A surface that mixes hydrophobic patches with charged and amide groups poses a double problem: a binder has to cover the greasy parts without stranding polar groups or pressing like charges together. The target here, a plasmid stabilization system protein from Salegentibacter, presented such a site across its helices and a neighboring strand.

Target sequence: MGFSLKINSSAQLDLKSAIDWYESKQFGLGKRFLNDFENTLIQIQSNPYIFQLENNSRNALLDIFPYLVIFEIDYQEIIILAIFNTHQNPTKKP

Starting nanobody (VHH): QLQLVETGGGLVKPGGSLRLSCVVSGFWDSILEMAWVRQAPGKELEWVSSIFRLIDYAYYEDSVKGRFTISTDNAKNTLYLQMSSLKPEDTAVYYCARLRPPGDGPVIDHWGQGTQVTVSS

Backbone model:
């Protein structure tokens, strides 16, 4: 009925690390980061094609936290390829 | 159509253990966050534990930390709650639930019929 969601292994690790890092800075901040990420996934899931296709993948920004979600669409499956902190060293950008 | 079916409840003595199961029919791979909630007789619904399924990241209400463990088995489309060191105040009907993202607050958009857990000497 809708798109299924997958997060590849490296993105899973990066996501867990980001949650833990924010939680280490303030109690509950990691959950707020995860909530922002979840809301972004819901936006992607509801209409993934509105995100511009670029080099075989698509990007979505989180609303609150400075992160970019990189994903691709494979039929009825959305695959989260990476998450990226937009305030880190520019040389880490895809 | 999404259906959630809880099992594993029962009568247990204080200090005992139970494992609750919730089998999900339909759309498991699109589910983001699931939870266990409970309701004791005459009391309001209480959140117990949540899990973000895609990376198995779990959260617990303070009174159950260290005693309860939430988990999933993606091959069986099943959510679990392993309960140990059970106390009489854990007596409730336990519901498996799918949560909407917290942008609108913690909202249950689907839940099961529940399974009774009774902790009594």
């Amino acid at each position: 009925m809708g798109f299924s969601l997958k997060i590849n292994s490296s993105a899973q690790l990066d996501l867990k690390s980001a949650i833990d890092w924010y939680e280490s800075k303030q109690f509950g901040l990691g959950k707020r980061f995860l909530n922002d990420f979840e809301n972004t996934l819901i936006q992607i899931q509801s209409n993934p094609y509105i995100f511009q296709l670029e080099n075989n993948s698509r990007n979505a920004l989180l609303d609150i936290f400075p992160y970019l979600v990189i994903f691709e669409i494979d039929y009825q499956e959305i695959i989260i390829l990476a998450i990226f902190n937009t305030h880190q060293n520019p040389t880490k950008k895809p | 159509q999404l259906q959630l079916v809880e099992t594993g409840g029962g009568l247990v003595k204080p200090g005992g253990s139970l494992r609750l199961s919730c089998v999900v029919s339909g759309f498991w791979d699109s589910i983001l966050e699931m939870a266990w909630v409970r309701q004791a007789p005459g009391k309001e619904l209480e959140w117990v534990s949540s899990i973000f399924r895609l990376i198995d990241y779990a959260y617990y209400e303070d009174s159950v930390k260290g005693r309860f463990t939430i988990s999933t088995d993606n091959a069986k489309n099943t959510l679990y709650l392993q309960m140990s060191s059970l106390k009489p105040e854990d007596t409730a009907v336990y519901y498996c639930a799918r949560l909407r993202p917290p942008g609108d607050g913690p909202v249950i958009d689907h839940w099961g019929q529940g399974t009774q857990v009774t902790v009594s000497s």

All structures and outcomes here came from computation, not from measurement. Numbering runs sequentially along each chain, without an antibody scheme. Mutations were always in the binder, and each step was made on the baseline, the best design up to that point.

## Step 1: S30R, F52G, L54Y

S30 in CDR1 had a backbone hydrogen bond to target Q45. In CDR2, F52 lay against target L34, F37 and E38, and L54 against target L5 and I7. The variant was predicted to bind far worse and could not be placed reliably. Removing the phenyl ring may have emptied a hydrophobic patch, though the mutations were not separated.

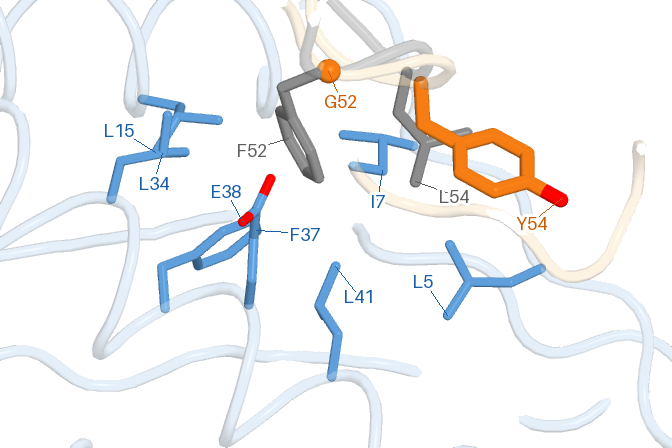
L54Y and F52G, with old side chains in gray, new ones in orange, and target residues including L5, I7, L34 and F37 in blue. Dashes in these pictures mark polar contacts in a single prediction; the text counts only contacts that most of the models share.

## Step 2: F27L, F52Q, Y57N

F27 touched target M1, F52 covered the patch around target F37, and Y57 rested on target I19 while hydrogen-bonding to D20. This set was computed to be strongly unfavorable, with no dependable pose. Exchanging two CDR2 rings for amides probably gave up too much nonpolar surface.

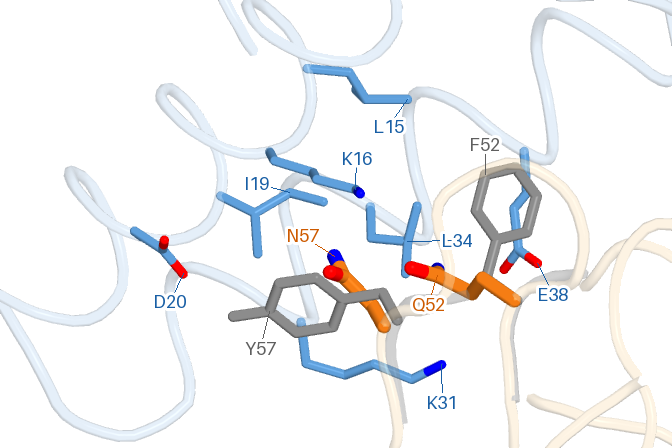
F52Q and Y57N, laid onto the earlier pose, near target I19, D20, L34 and E38.

## Step 3: E33V, F52L, Y57N

E33 formed a salt bridge with target K31 but also pressed against the like-charged target E38. F52 and Y57 met the target around F37 and I19, respectively. Predicted binding was much worse. No trustworthy complex emerged, so the loss could not be assigned to any one mutation.

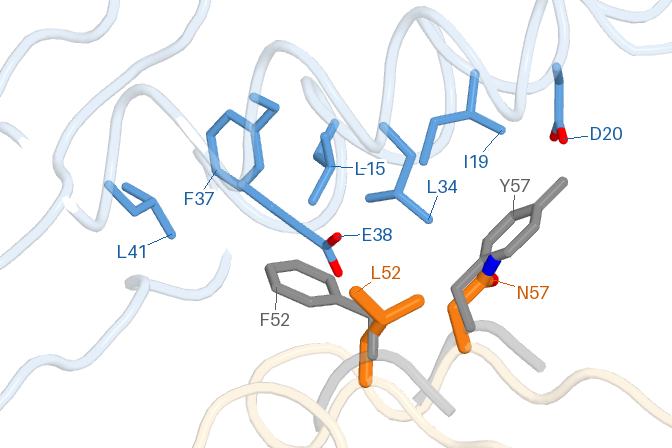
F52L and Y57N beside target I19, D20, L34 and F37.

## Step 4: Y57L

Only Y57 changed, the residue contacting target I19 and D20. Leucine was computed to be highly unfavorable, and the binding mode became uncertain. The starting design apparently depended on the tyrosine's reach, its hydrogen bond, or both.

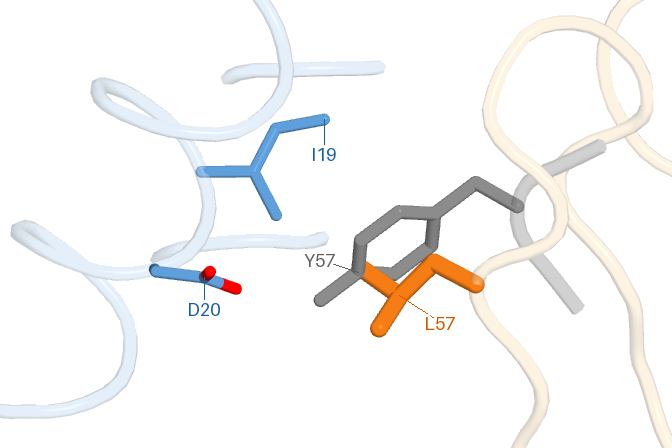
Y57L with target I19 and D20.

## Step 5: E33S

Serine replaced the glutamate that sat by target K31 and E38. The design was predicted to bind better and became the baseline. S33 hydrogen-bonded to target E38 through both backbone and side chain. Elsewhere, binder I55 took over the contact with target I7 from L54 and lost its backbone bond to target K16. Relieving the repulsion between carboxylates likely outweighed the lost salt bridge.

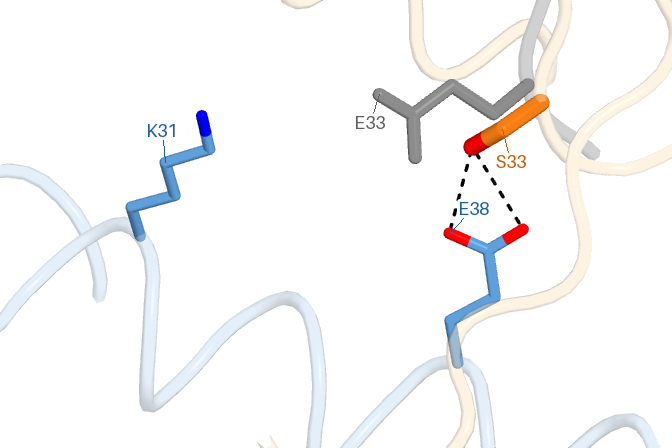
E33S with target K31 and E38.

## Step 6: S33A, Y57K, D104N

S33 was bonded to target E38, Y57 contacted target K16, I19 and D20, and D104 in CDR3 grazed target N35. Together the mutations were computed to be very unfavorable, leaving no reliable pose. Losing the serine hydroxyl and bringing a positive charge near target K16 were both plausible costs.

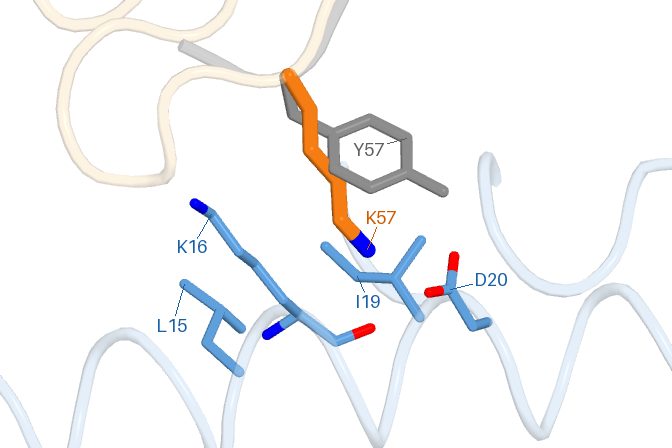
Y57K, laid onto the earlier pose, near target K16, I19 and D20.

## Step 7: D29E, I55Y, P101Y

D29 touched target S4 and paired its backbone with target L5. I55 nestled among target I7, Q12, L15 and K16, while P101 met target E38 and I42. The result was predicted to bind far worse, with its placement unresolved. The tyrosines may have been too bulky for these spaces.

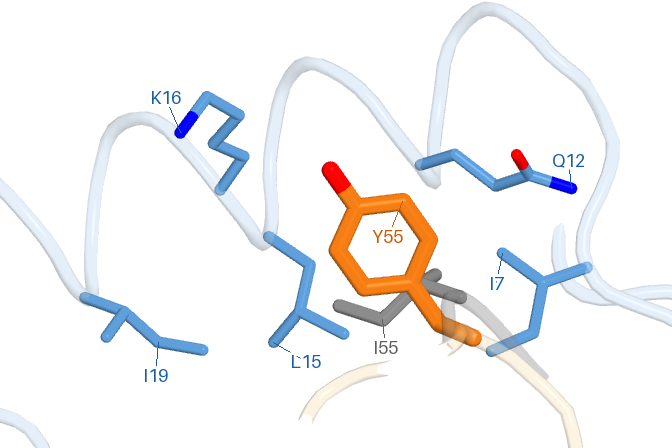
I55Y among target I7, Q12, L15 and K16.

## Step 8: A58P, P102S

Neither A58 in CDR2 nor P102 in CDR3 had a lasting target contact. The pair was computed to be favorable, and both were carried forward. S102 made a backbone hydrogen bond to target N35, L54 regained target I7, and P101 reached target N39. D29 lost its backbone pairing, and L32 left target I42. The new bond or a stiffer CDR2 could have supplied the gain.

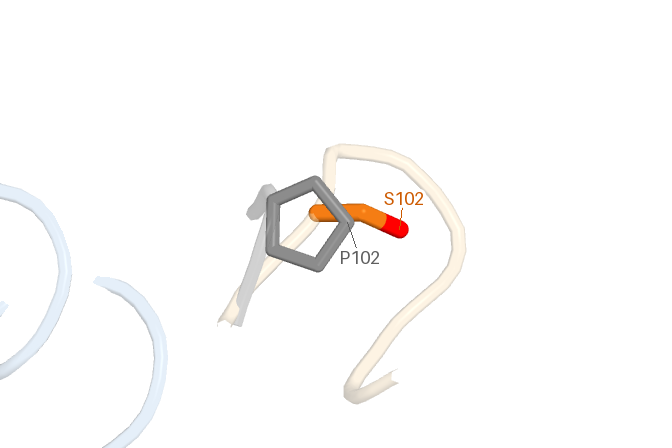
P102S, with no target residue close enough to be drawn.

## Step 9: D29E, I55N, Y57H

D29 now only brushed target S4 and L5, whereas I55 and Y57 together covered target I7 and the stretch from Q12 to D20. The variant was predicted to bind much worse and had no credible pose. A polar amide beside target I7 and L15 was one possible cause.

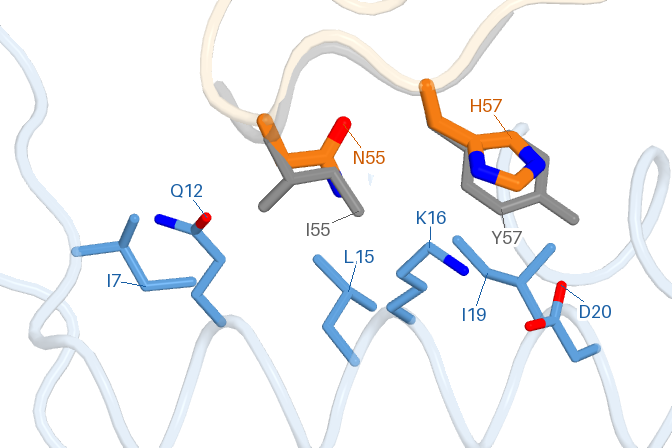
I55N and Y57H, laid onto the earlier pose, near target I7, L15, I19 and D20.

## Step 10: L32I

L32 in CDR1 leaned on target L5, E38 and L41. Its isomer was predicted to bind about as well, so leucine stayed. I32 kept those partners and added target I42 and Q45, while D29 recovered its backbone pairing and F52 reached target L15 and L41. The extra contacts brought no evident benefit.

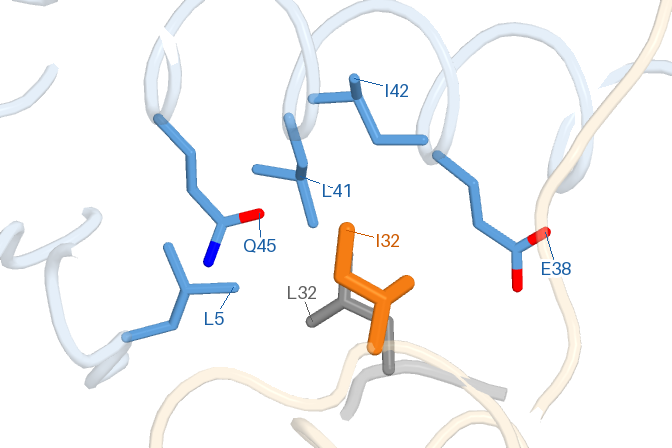
L32I against target L5, E38, L41, I42 and Q45.

## Step 11: P101Q

P101 lay along target N35, E38, N39 and I42. Glutamine was computed to be roughly neutral and was not kept. It preserved most of the packing and hydrogen-bonded to target N35 and E38, but S102 lost its own bond to N35. Gains and losses may have cancelled.

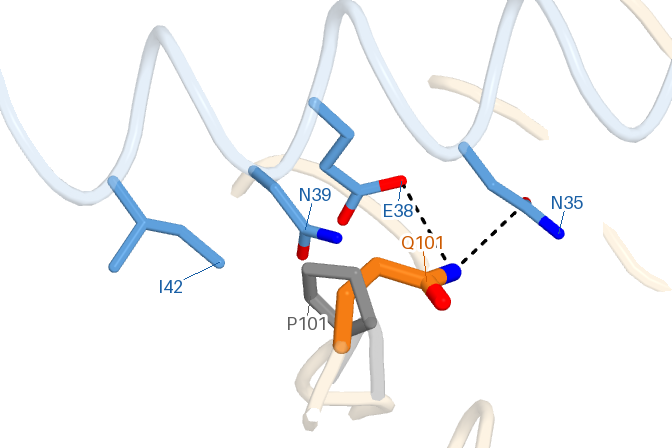
P101Q along target N35, E38, N39 and I42.

## Step 12: S33N

S33 offered a hydrogen bond to target E38. Predicted binding was essentially unchanged with asparagine, and serine remained. N33 made the same bond, while the binder gained contacts at target K31 and shed some at L5 and L41. Either neutral donor seemed to suit the carboxylate.

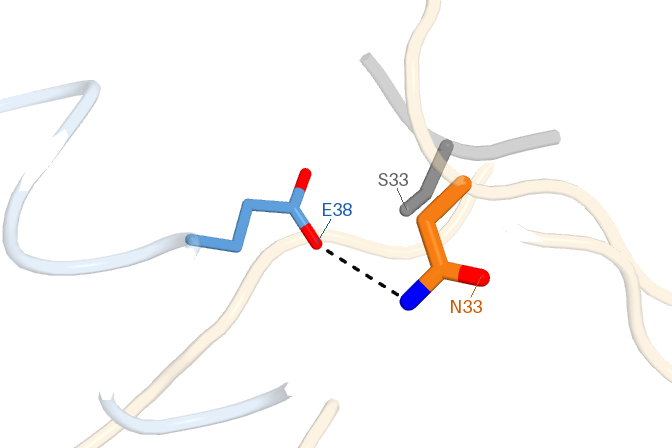
S33N next to target E38.

## Step 13: S30Q, L32W, F52R

S30 skimmed target F3 and Q45, L32 contacted target L5, E38 and L41, and F52 covered target L34, F37 and E38. The combination was computed to be strongly unfavorable. The pose shifted: R52 formed a salt bridge with target E38 but left F37, W32 retained only target E38, and S33 lost its hydrogen bond. A new charge pair apparently could not repay the disrupted hydrophobic fit.

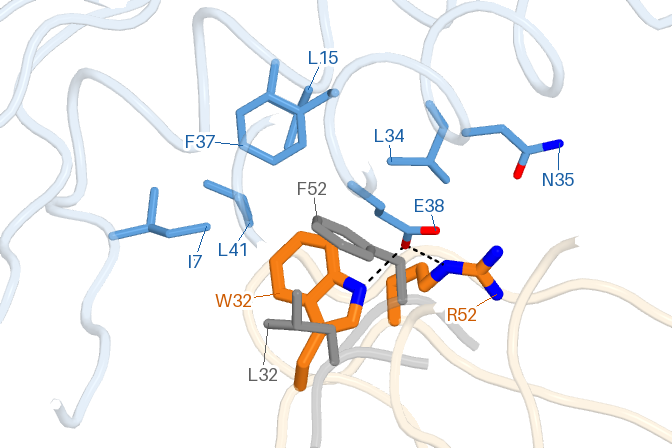
F52R and L32W near target L34, F37, E38 and L41.

## Step 14: S102V

S102 was hydrogen-bonded through its backbone to target N35. Valine was predicted to bind no better or worse, and the baseline stood. The bond persisted, suggesting that the main chain mattered more here than the hydroxyl.

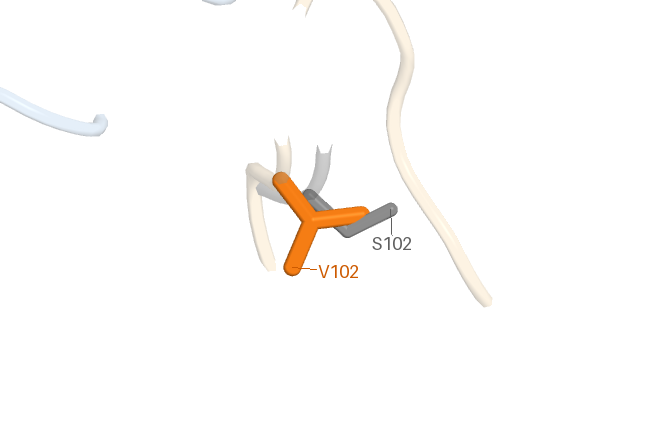
S102V, with no target residue near enough to show.

## Step 15: F52I, L54M

F52 sat on target L34, F37 and E38, and L54 ran along target L5, K6 and I7. Although both replacements were hydrophobic, predicted binding was far worse, with no settled pose. Side-chain shape probably mattered at one or both positions.

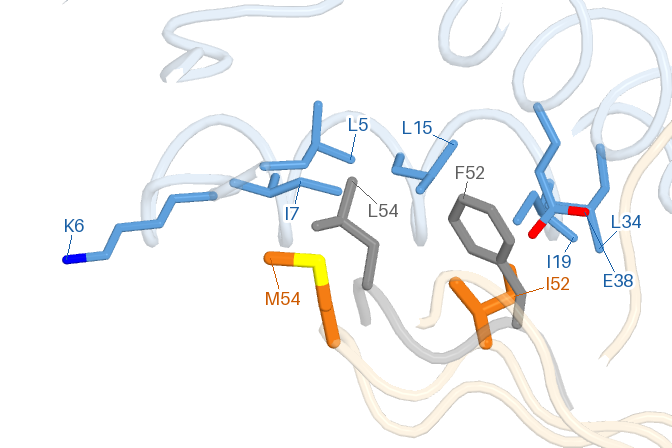
L54M and F52I near target L5, K6, I7, L34 and E38.

## Step 16: L54S

This time L54 changed alone, at its contact with target L5, K6 and I7. Serine was computed to be very unfavorable. It made only glancing contact with target I7 and Q12, and binder L32 also lost target L5. The target strand appeared to need a substantial nonpolar side chain over it.

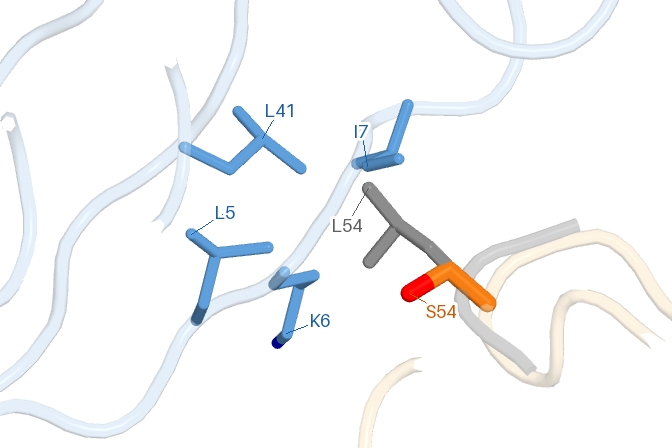
L54S beside target L5, K6, I7 and L41.

## Step 17: Y59H, R100S

Y59 in CDR2 rested on target K31 and L34, while R100 in CDR3 scarcely reached target I42. The variant was predicted to bind worse and was dropped. H59 held target K31 but not L34, and S100 had no stable contact. The smaller, more polar ring was the likelier cause, although it was not tested alone.

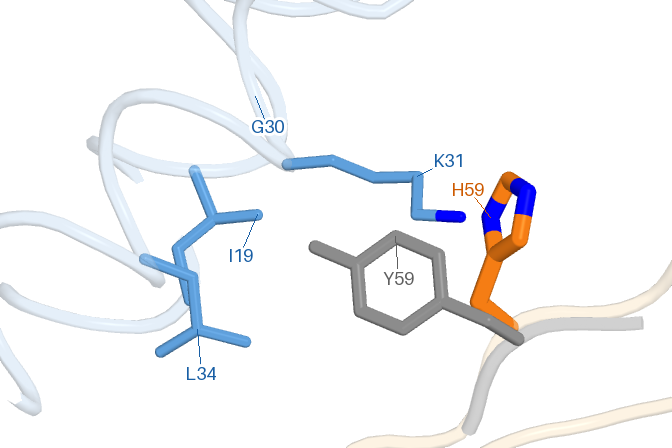
Y59H near target I19, G30, K31 and L34.

## Step 18: S30D, D56S, Y57L

S30 lightly touched target F3 and Q45, D56 had no regular partner, and Y57 contacted target K16 and I19 and bonded to D20. This set was predicted to bind better, and all three mutations were kept. D30 only grazed target Q45, S56 stayed free, and L57 brushed target I19 and L34. F52 spread onto target I7 and L15, and L32 traded target L5 for I42.

Y57L alone had been computed to be highly unfavorable in step 4, so its effect evidently depended on the accompanying or earlier mutations. Closer seating of F52 may have helped, but the contacts did not fully explain the reversal.

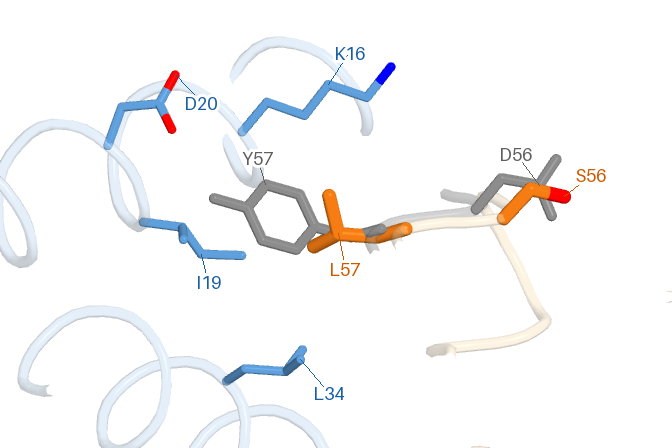
Y57L and D56S near target K16, I19, D20 and L34.

## The final design and the target's preferences

The design from step 18 was the best overall, carrying S30D, E33S, D56S, Y57L, A58P and P102S. It was predicted to bind far better than the start, with a confidently modelled interface.

Final sequence: QLQLVETGGGLVKPGGSLRLSCVVSGFWDDILSMAWVRQAPGKELEWVSSIFRLISLPYYEDSVKGRFTISTDNAKNTLYLQMSSLKPEDTAVYYCARLRPSGDGPVIDHWGQGTQVTVSS

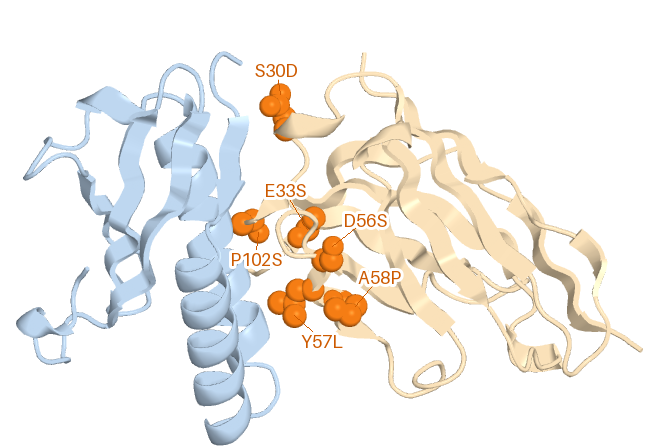
The final complex, with the target in pale blue, the binder in pale orange, and side chains that differ from the start as orange spheres.

The predictions favored a hydrophobic core supplied by CDR2: F52 over target I7, L15, L34 and F37, L54 on target L5 and I7, I55 between the target's strand and helix, and Y59 on target K31 and L34. Only L54 was probed alone, but every variant that altered any of these fared worse.

Around target E38, they favored leucine or isoleucine at binder position 32 and a neutral hydrogen-bond donor, serine or asparagine, at 33. CDR3 was more permissive, accepting proline or glutamine at 101 and serine or valine at 102, where the backbone could bond to target N35.

The predictions argued against an acid at binder position 33 and against shrinking, enlarging or adding polarity to the core side chains. Replacing Y57 was tolerated in only one combination, so that choice should be judged within the surrounding sequence.